# Designing a minibinder against a bacterial sulfurtransferase

The target is a bacterial sulfurtransferase. The binding site combines a helical surface, bearing both hydrophobic and charged side chains, with a connecting loop and the C-terminal tail of the chain shown.

Target sequence: MDVIETDAEGYLRDLSQWSRDVAKRIARDAGVTLGPDHWRLIGVVRDFYGETGVSPAMRPLVKLARERLGDEFGSSIALMRLFPGNPAKLVAKVGGLPRPTNCL

The starting design is a minibinder of 94 residues: MSRRERRVLGVRRKDGVTIVIEEVGGRLYYFRYEPDRGLVEVSADPTDPDYDLFIKVDIDENGNRTIKIIDLGDYSEERKEEALEVALELIRSQ

Structure prediction before any mutation:
Amino acid sequence: MDVIETDAEGYLRDLSQWSRDVAKRIARDAGVTLGPDHWRLIGVVRDFYGETGVSPAMRPLVKLARERLGDEFGSSIALMRLFPGNPAKLVAKVGGLPRPTNCL
Amino acid sequence: MSRRERRVLGVRRKDGVTIVIEEVGGRLYYFRYEPDRGLVEVSADPTDPDYDLFIKVDIDENGNRTIKIIDLGDYSEERKEEALEVALELIRSQ
């Protein structure tokens, strides 16, 4: 069965169904064509999720991206160029991860 | 010896998650404890609610406790110690 179940916002319901092809489908639905820098950021967020169980919110995402990918990724603007609008939400969705939460 | 003046301002428990608002050494911290993952998430910025300090406690096959701290919020060593003290008590109390 090739059915990929997502919720109303497009997040995968079963995270184990994620693949690079699924990521491309989700990104395309959001108007994003995935290039090498997109895949690097996706990889960082997926690795962080594997370490912690957390999809990072925006401010920690900027710091994480700077630390693991370098200064060129370490700003809100850099991340918005890759994943427009809300980079933290969109990269988690494309990466097959749960939506980010905060302390509110 | 490392304990500081502490004041719990709020506690909420729901769906296996504990959220604590606590003042430690005159500083306000938000904690989110997920016991099923051995994870405490911390925020120390009342104007920005993003969790940015992550304290993960794993117990290995021999019963040894290991603690991993990931700092994405530029915490000073003193602030990390304050947060860790509360985090370990949360984990112990559950």

All structures here are computed, and every effect on binding is an estimate that has not been checked by experiment. Each mutant is compared with the parent, meaning the best design up to that point.

## The loop facing the target's tail

The binder substitution P49D is predicted to be deleterious, and the starting design remains the parent. The loop proline rests against target N102 and L104, and its backbone hydrogen bonds to the backbone of target C103. Aspartate retains only the L104 contact. Because proline restricts backbone rotation, it may hold the loop in a shape suited to pairing with the tail.

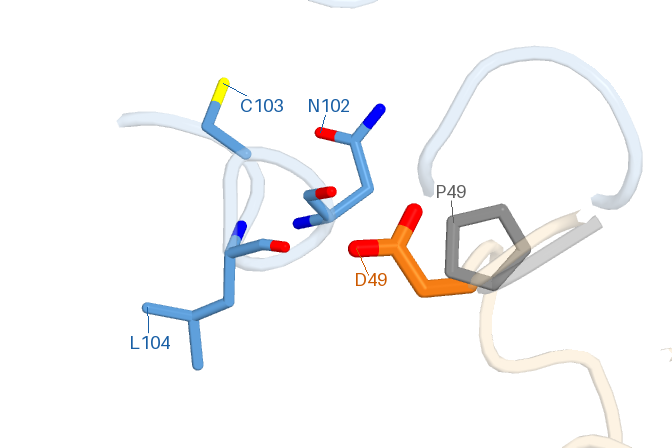
Binder P49D near target N102, C103 and L104, with the old side chain in gray, the new one in orange and target residues in blue. Throughout, dashed lines are the polar contacts of just the one model drawn; a bond that most other predictions lack is treated as absent in the text.

Combining P49I with D50L in the same loop is strongly disfavored by the calculation, so neither is kept. In the parent, P49 engages the tail while binder D50 nestles among target A57, R59 and P60, making backbone-mediated hydrogen bonds with R59. The mutant cannot be placed reliably on the target. Branched hydrophobic side chains may suit this polar loop poorly, but their separate effects are unknown.

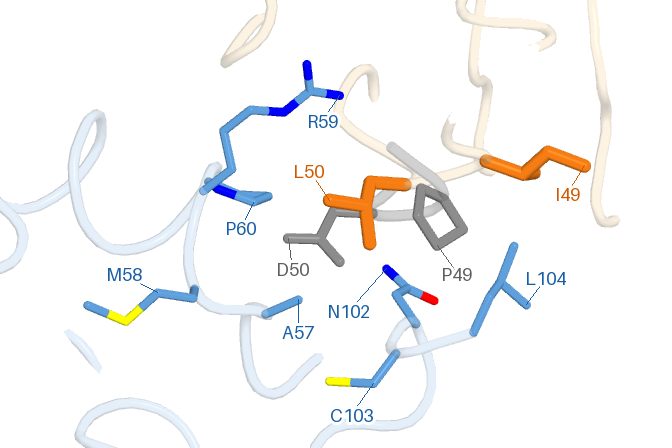
Binder P49I and D50L, with target A57 through P60 and N102 through L104.

## The target's connecting loop and helical face

With R37K, in another binder loop, predicted affinity increases greatly. Arginine touches target G53 and hydrogen bonds to its backbone. Lysine gives up that bond but lies against both G53 and V54 of the target. Elsewhere, binder L39 now meets target T52, binder E41 hydrogen bonds to target T101, and binder I70 reaches target E51.

Both side chains are positive, so a plausible explanation is that lysine's smaller tip lets the neighboring sheet settle more closely on the target. This mutant becomes the parent.

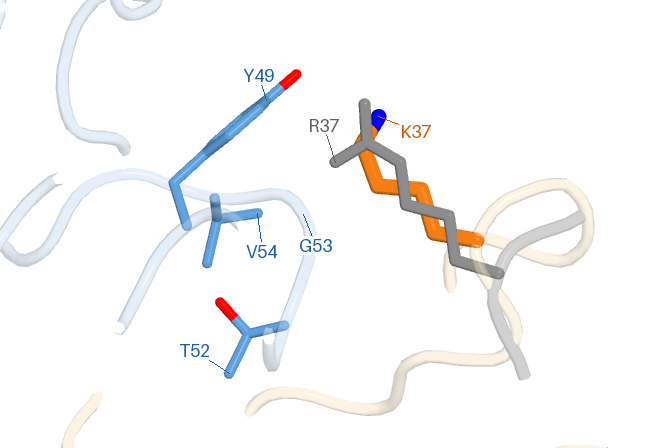
Binder R37K beside target Y49, T52, G53 and V54.

The pair R65L and I70R, both on binder strand 6, comes out behind in the prediction and is dropped. Binder position 65 has no lasting contact with the target in either form. Binder I70 lies against target F48 and E51, whereas arginine leaves them, forms a salt bridge with target E67 and approaches the like charge of target R68.

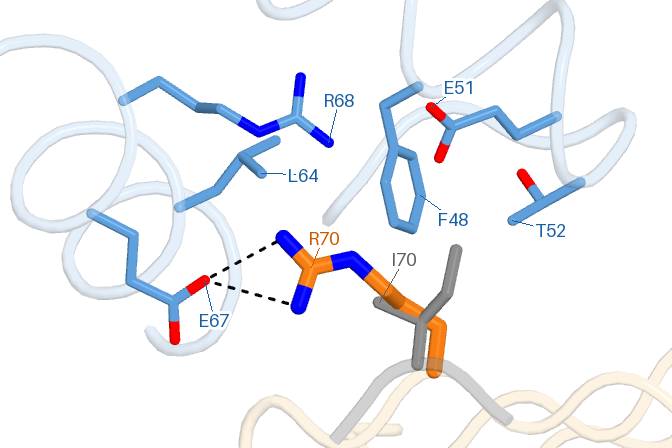
I70R in the R65L/I70R binder, with target F48, E51, E67 and R68.

On its own, I70R is also predicted to bind more weakly, and the parent is unchanged. The arginine again trades target F48 and E51 for a place near E67 and R68, while binder R32 gains a contact with target T101. I70R is thus sufficient for a predicted loss. An exposed salt bridge beside a repelling charge probably cannot repay the loss of nonpolar contact with an aromatic ring.

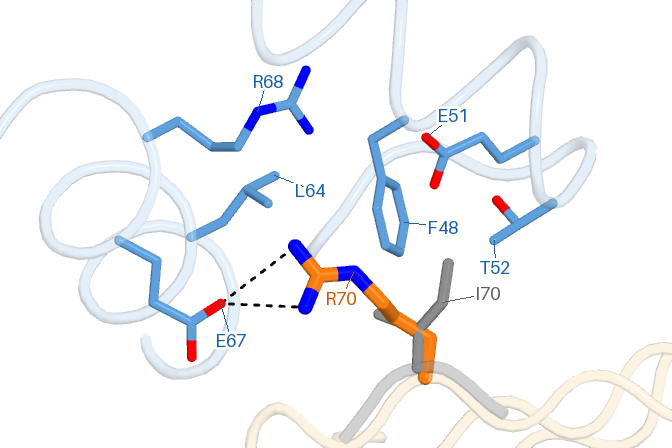
Binder I70R alone, with target F48, E51, T52, L64, E67 and R68.

## The binder's loops and strand 3

Together, Y51F in a binder loop and L90I in its helix are predicted to be beneficial. Phenylalanine contacts target N102 and C103 just as tyrosine does, suggesting that the ring suffices without its hydroxyl. Neither residue at binder position 90 engages the target, and the hydrogen bond from binder E41 to target T101 disappears. These contacts do not explain the gain or show which substitution supplies it. Both join R37K in the new parent.

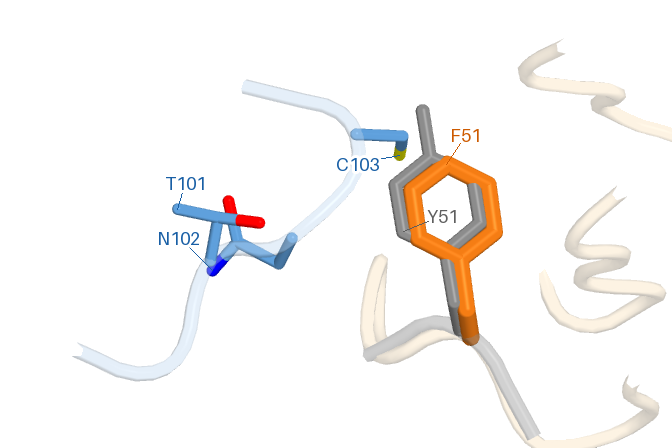
Binder Y51F next to target T101, N102 and C103.

Predicted affinity decreases sharply with E34R on binder strand 3 and P46V in a loop, and the pair is discarded. Binder E34 only grazes target V54, and arginine brushes both V54 and T101. Binder position 46 makes no stable contact before or after.

Nearby, however, binder D48 no longer rests against target R59, and binder P49 loses its backbone bond to target C103 and its contact with L104. This disturbance of the loop may outweigh the gains, in which binder I19 meets target L104 and binder K37 hydrogen bonds to the backbone of target G53.

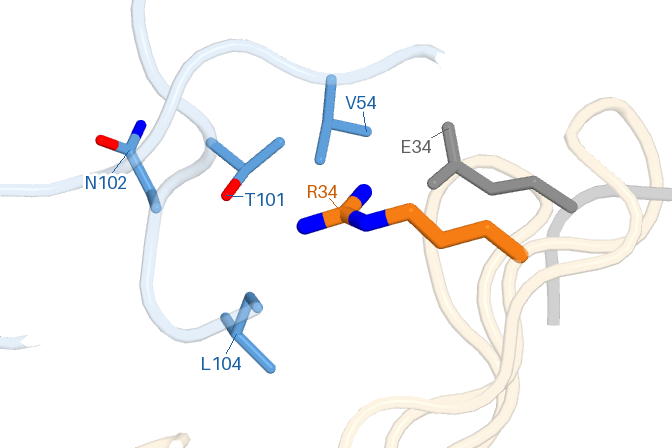
E34R in the E34R/P46V binder, with target V54, T101, N102 and L104.

The binder loop substitution L72I is predicted to be strongly deleterious, so leucine stays. It fits among target F48, P60, K63 and L64, while the isoleucine mutant yields no dependable model of the complex. The two side chains are isomers, but isoleucine branches closer to the backbone. Shape, whether of the side chain or of the loop it supports, therefore seems to matter as well as hydrophobicity.

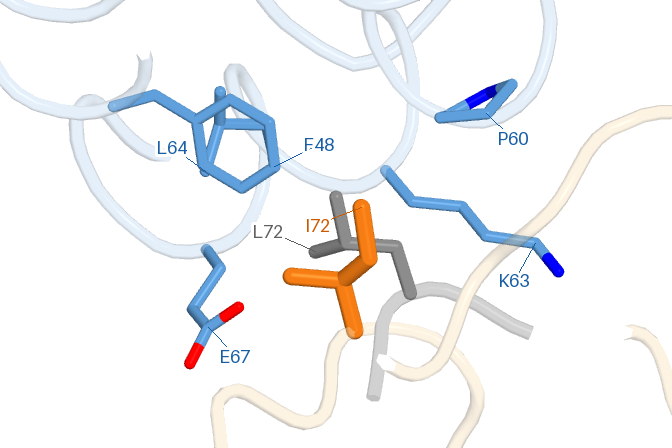
Binder L72I among target F48, P60, K63, L64 and E67.

A mutant carrying Y30A on strand 3 along with I70R falls far behind in the prediction and is set aside. Binder Y30 leans on target C103, which alanine scarcely reaches. Binder R70 gives up target F48 and E51 and sits near R68 with no salt bridge. Binder L39 and D48 also lose their packing against target T52 and R59, respectively, although binder E41 regains its bond to target T101. Losing nonpolar contact in separate parts of the site could account for the large drop.

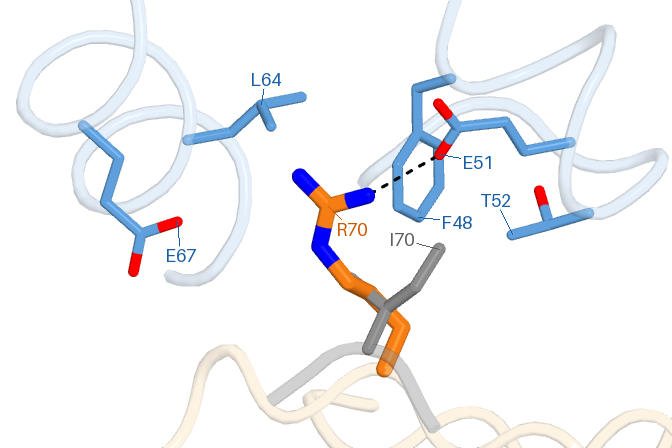
I70R in the Y30A/I70R binder, with target F48, E51, T52, L64 and E67.

Taken alone, E34R is predicted to be neutral and is not adopted. Where glutamate only skims target V54, arginine lies against it and hydrogen bonds to target T101. Binder K37 also gains a bond to the backbone of target G53. Added hydrogen bonds need not help, since they often replace bonds to water. This result suggests that the earlier E34R/P46V loss comes from P46V or from the combination.

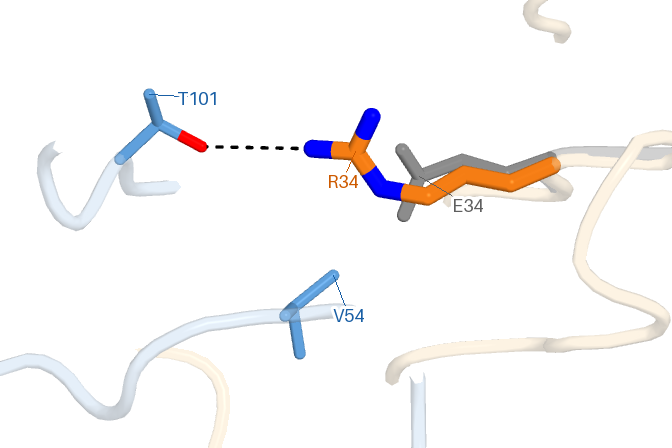
Binder E34R alone, beside target V54 and T101.

## The acidic residues and strand 6

The calculation disfavors the binder loop substitutions D48A and D74N, and the parent keeps both aspartates. Binder D48 forms a salt bridge with target R59, which alanine can only touch. Binder D74 forms one with target K63, where asparagine retains contact and a hydrogen bond but lacks the charge. Target R59 also loses its bond to the backbone of binder D50 and its packing against binder D52. Charge complementarity appears useful here, though the cost cannot be divided between the substitutions.

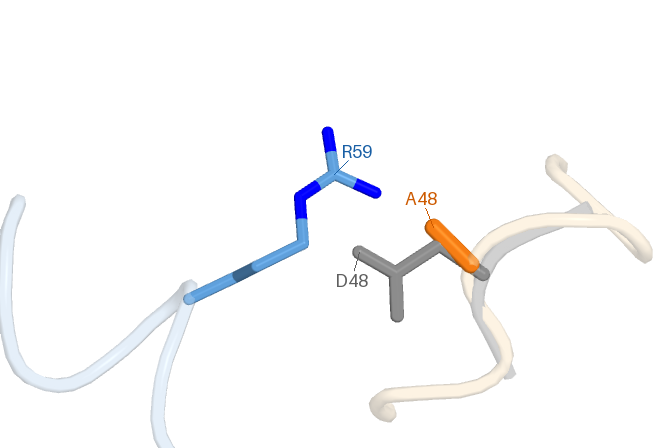
Binder D48A beside target R59.

When I70R is paired with S93R, the binder is predicted to bind much more weakly, and neither is retained. Binder position 93, in the helix, has no persistent target contact as either residue. Binder R70 again leaves target F48 and E51 to pair with E67 near R68, and binder E41 bonds to target T101. The contacts do not explain why the loss exceeds that of I70R alone, which was assessed in a different parent.

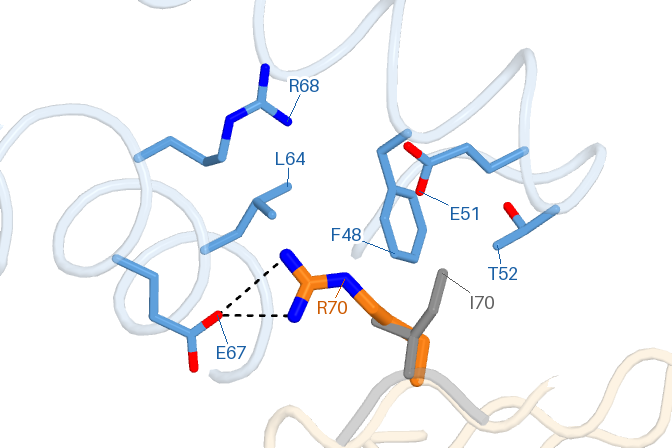
I70R in the I70R/S93R binder, with target F48, E51, E67 and R68.

P46V with I70R is predicted to be highly deleterious and is not carried forward. The binder shifts on the target, so that V46 touches target M80, where proline had no steady partner, and R70 finds nothing to replace isoleucine's contacts with target F48 and E51. Binder D48 loses its salt bridge and packing with target R59, and binder P49 its backbone bond to target C103. Both P46V mutants disturb this loop, suggesting that P46 supports the interface indirectly.

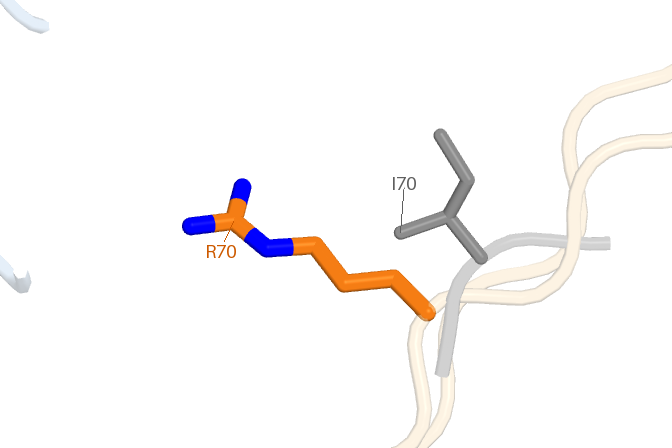
I70R in the P46V/I70R binder, with the parent laid onto the new pose and no target residue near enough to draw.

R6E together with I70R comes out far behind in the prediction, leaving the parent in place. The charge reversal on binder strand 1 involves no stable target contact. Binder R70 exchanges target F48 and E51 for the E67 salt bridge beside R68, binder L39 parts from target T52, and binder E41 bonds to target T101. Reduced packing against the helical face is a likely contributor, while the role of R6E is unresolved.

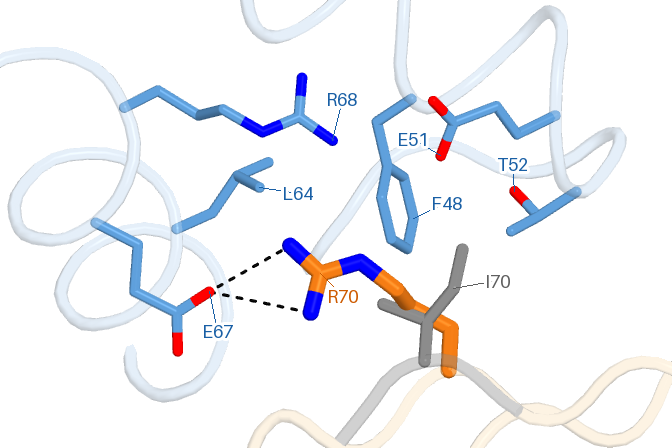
I70R in the R6E/I70R binder, with target F48, E51, T52, E67 and R68.

For R4F with I70R, predicted affinity decreases steeply, and the mutant is dropped. Binder position 4 lies in a loop and does not engage the target as arginine or phenylalanine. Binder R70 loses target F48 and E51 and approaches R68 without a salt bridge, so it appears to incur repulsion with nothing in return.

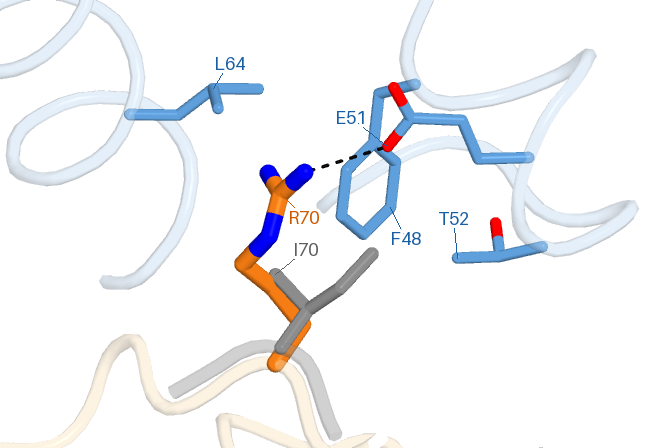
I70R in the R4F/I70R binder, with target F48, E51, T52 and L64.

The combination of T18I and I70R is heavily disfavored by the calculation and is not kept. Binder position 18, on strand 2, has no regular target partner in either form. Here binder R70 forms salt bridges with both E51 and E67 of the target, and binder E41 bonds to target T101. Yet the arginine has left target F48 and lies near R68, and binder L39 loses target T52. Even this richer charge pairing seems unable to replace isoleucine's fit.

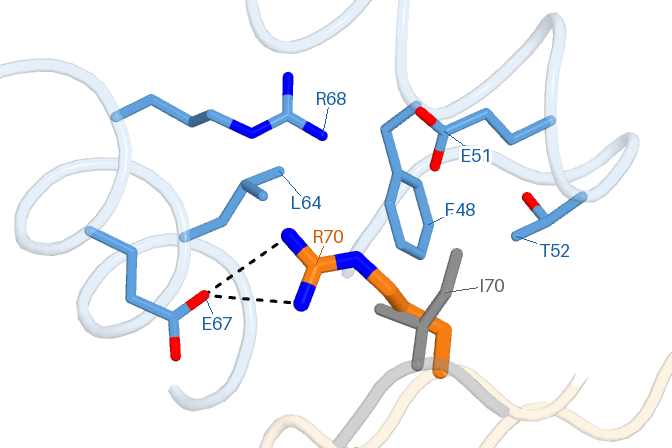
I70R in the T18I/I70R binder, with target F48, E51, T52, E67 and R68.

## The scaffold and the surroundings of target R59

A83L, in the binder helix, is predicted to bind far more weakly, so alanine is retained. Neither residue holds a contact with the target. Nevertheless, binder D48 loses its salt bridge and packing with target R59, and binder P49 loses its backbone bond to target C103, while binder D50 gains a salt bridge with R59. The larger side chain may alter packing within the binder and displace the loop from a distance.

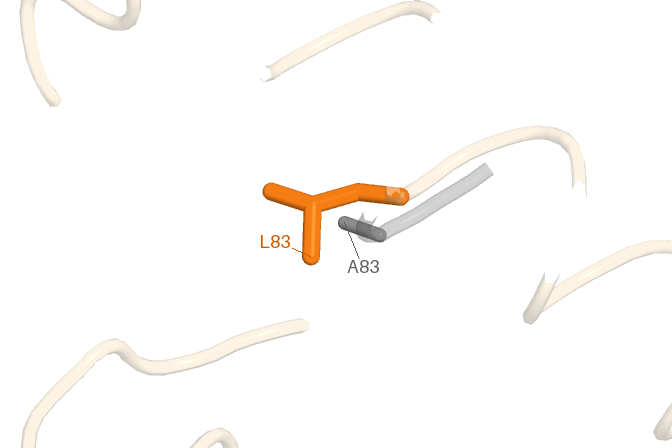
Binder A83L, with no target residue close enough to be shown.

The reversion K37R combined with D52S is predicted to be severely deleterious, and the parent stands. Binder K37 lies against target G53 and V54, and binder D52, on strand 5, touches target R59 and forms a salt bridge with it. The mutant's placement is too uncertain to assign contacts. It undoes a favored substitution and removes a negative charge beside R59, so both changes may contribute.

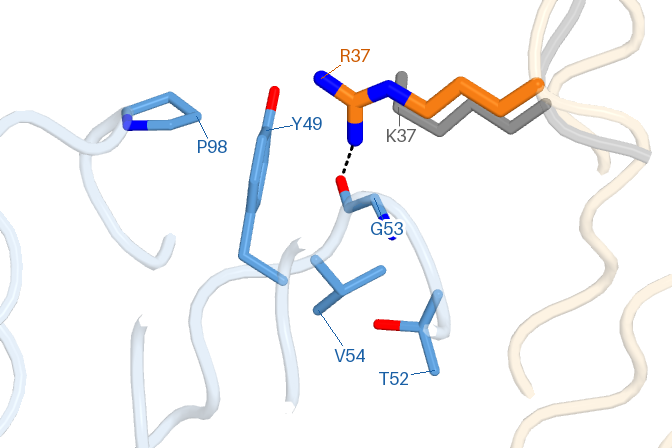
Binder K37R with target Y49, T52, G53, V54 and P98.

The calculation strongly disfavors S43D, on binder strand 4, and serine is kept. S43 has no sustained target contact, and the mutant gives no trustworthy binding arrangement, so contacts offer no explanation. Aspartate is generally a poor strand former, and it may unsettle the sheet leading into the binding loop.

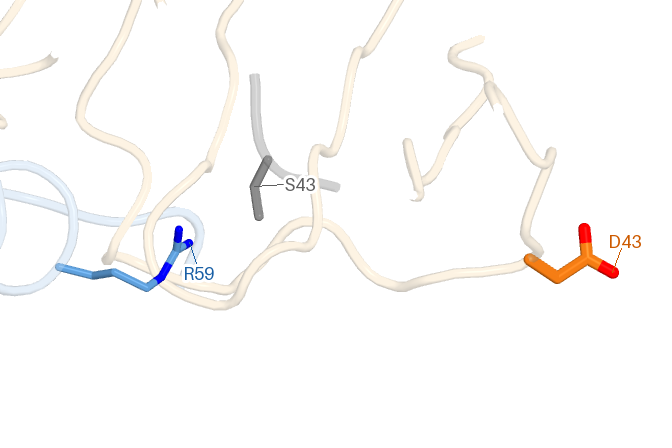
Binder S43D, with the mutant laid onto the parent's pose and target R59 shown.

## The interface as a whole

The best design carries R37K, Y51F and L90I, and is predicted to bind much more tightly than the starting design.

Final sequence: MSRRERRVLGVRRKDGVTIVIEEVGGRLYYFRYEPDKGLVEVSADPTDPDFDLFIKVDIDENGNRTIKIIDLGDYSEERKEEALEVALEIIRSQ

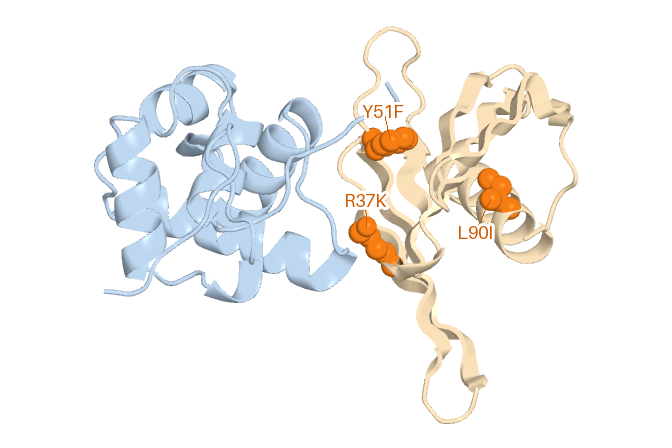
The final complex, with the target in pale blue, the binder in pale orange and side chains that differ from the start as orange spheres.

On the target's helical face, the predictions favor well-fitted hydrophobic side chains. Binder F54, I70 and L72 gather around target F48, with leucine preferred over isoleucine at position 72. The target's positive charges are met by acidic residues: binder D48, D50 and D52 surround R59, and binder D74 pairs with K63.

At the target's tail, the favored arrangement has binder P49 making a backbone hydrogen bond to C103, flanked by the aromatic rings of binder Y30 and F51. In the final model, binder R32 adds hydrogen bonds to target T101 and the backbone of N102. Beside target G53 and V54, lysine is strongly preferred over arginine at binder position 37, and binder L39 covers target T52 and V54.

The predictions argue against arginine at binder position 70, even when it forms salt bridges, and against neutralizing binder D48 and D74 together. They also favor preserving the binder's supporting structure by avoiding aspartate at 43, a bulky leucine at 83 and, probably, the loss of proline at 46.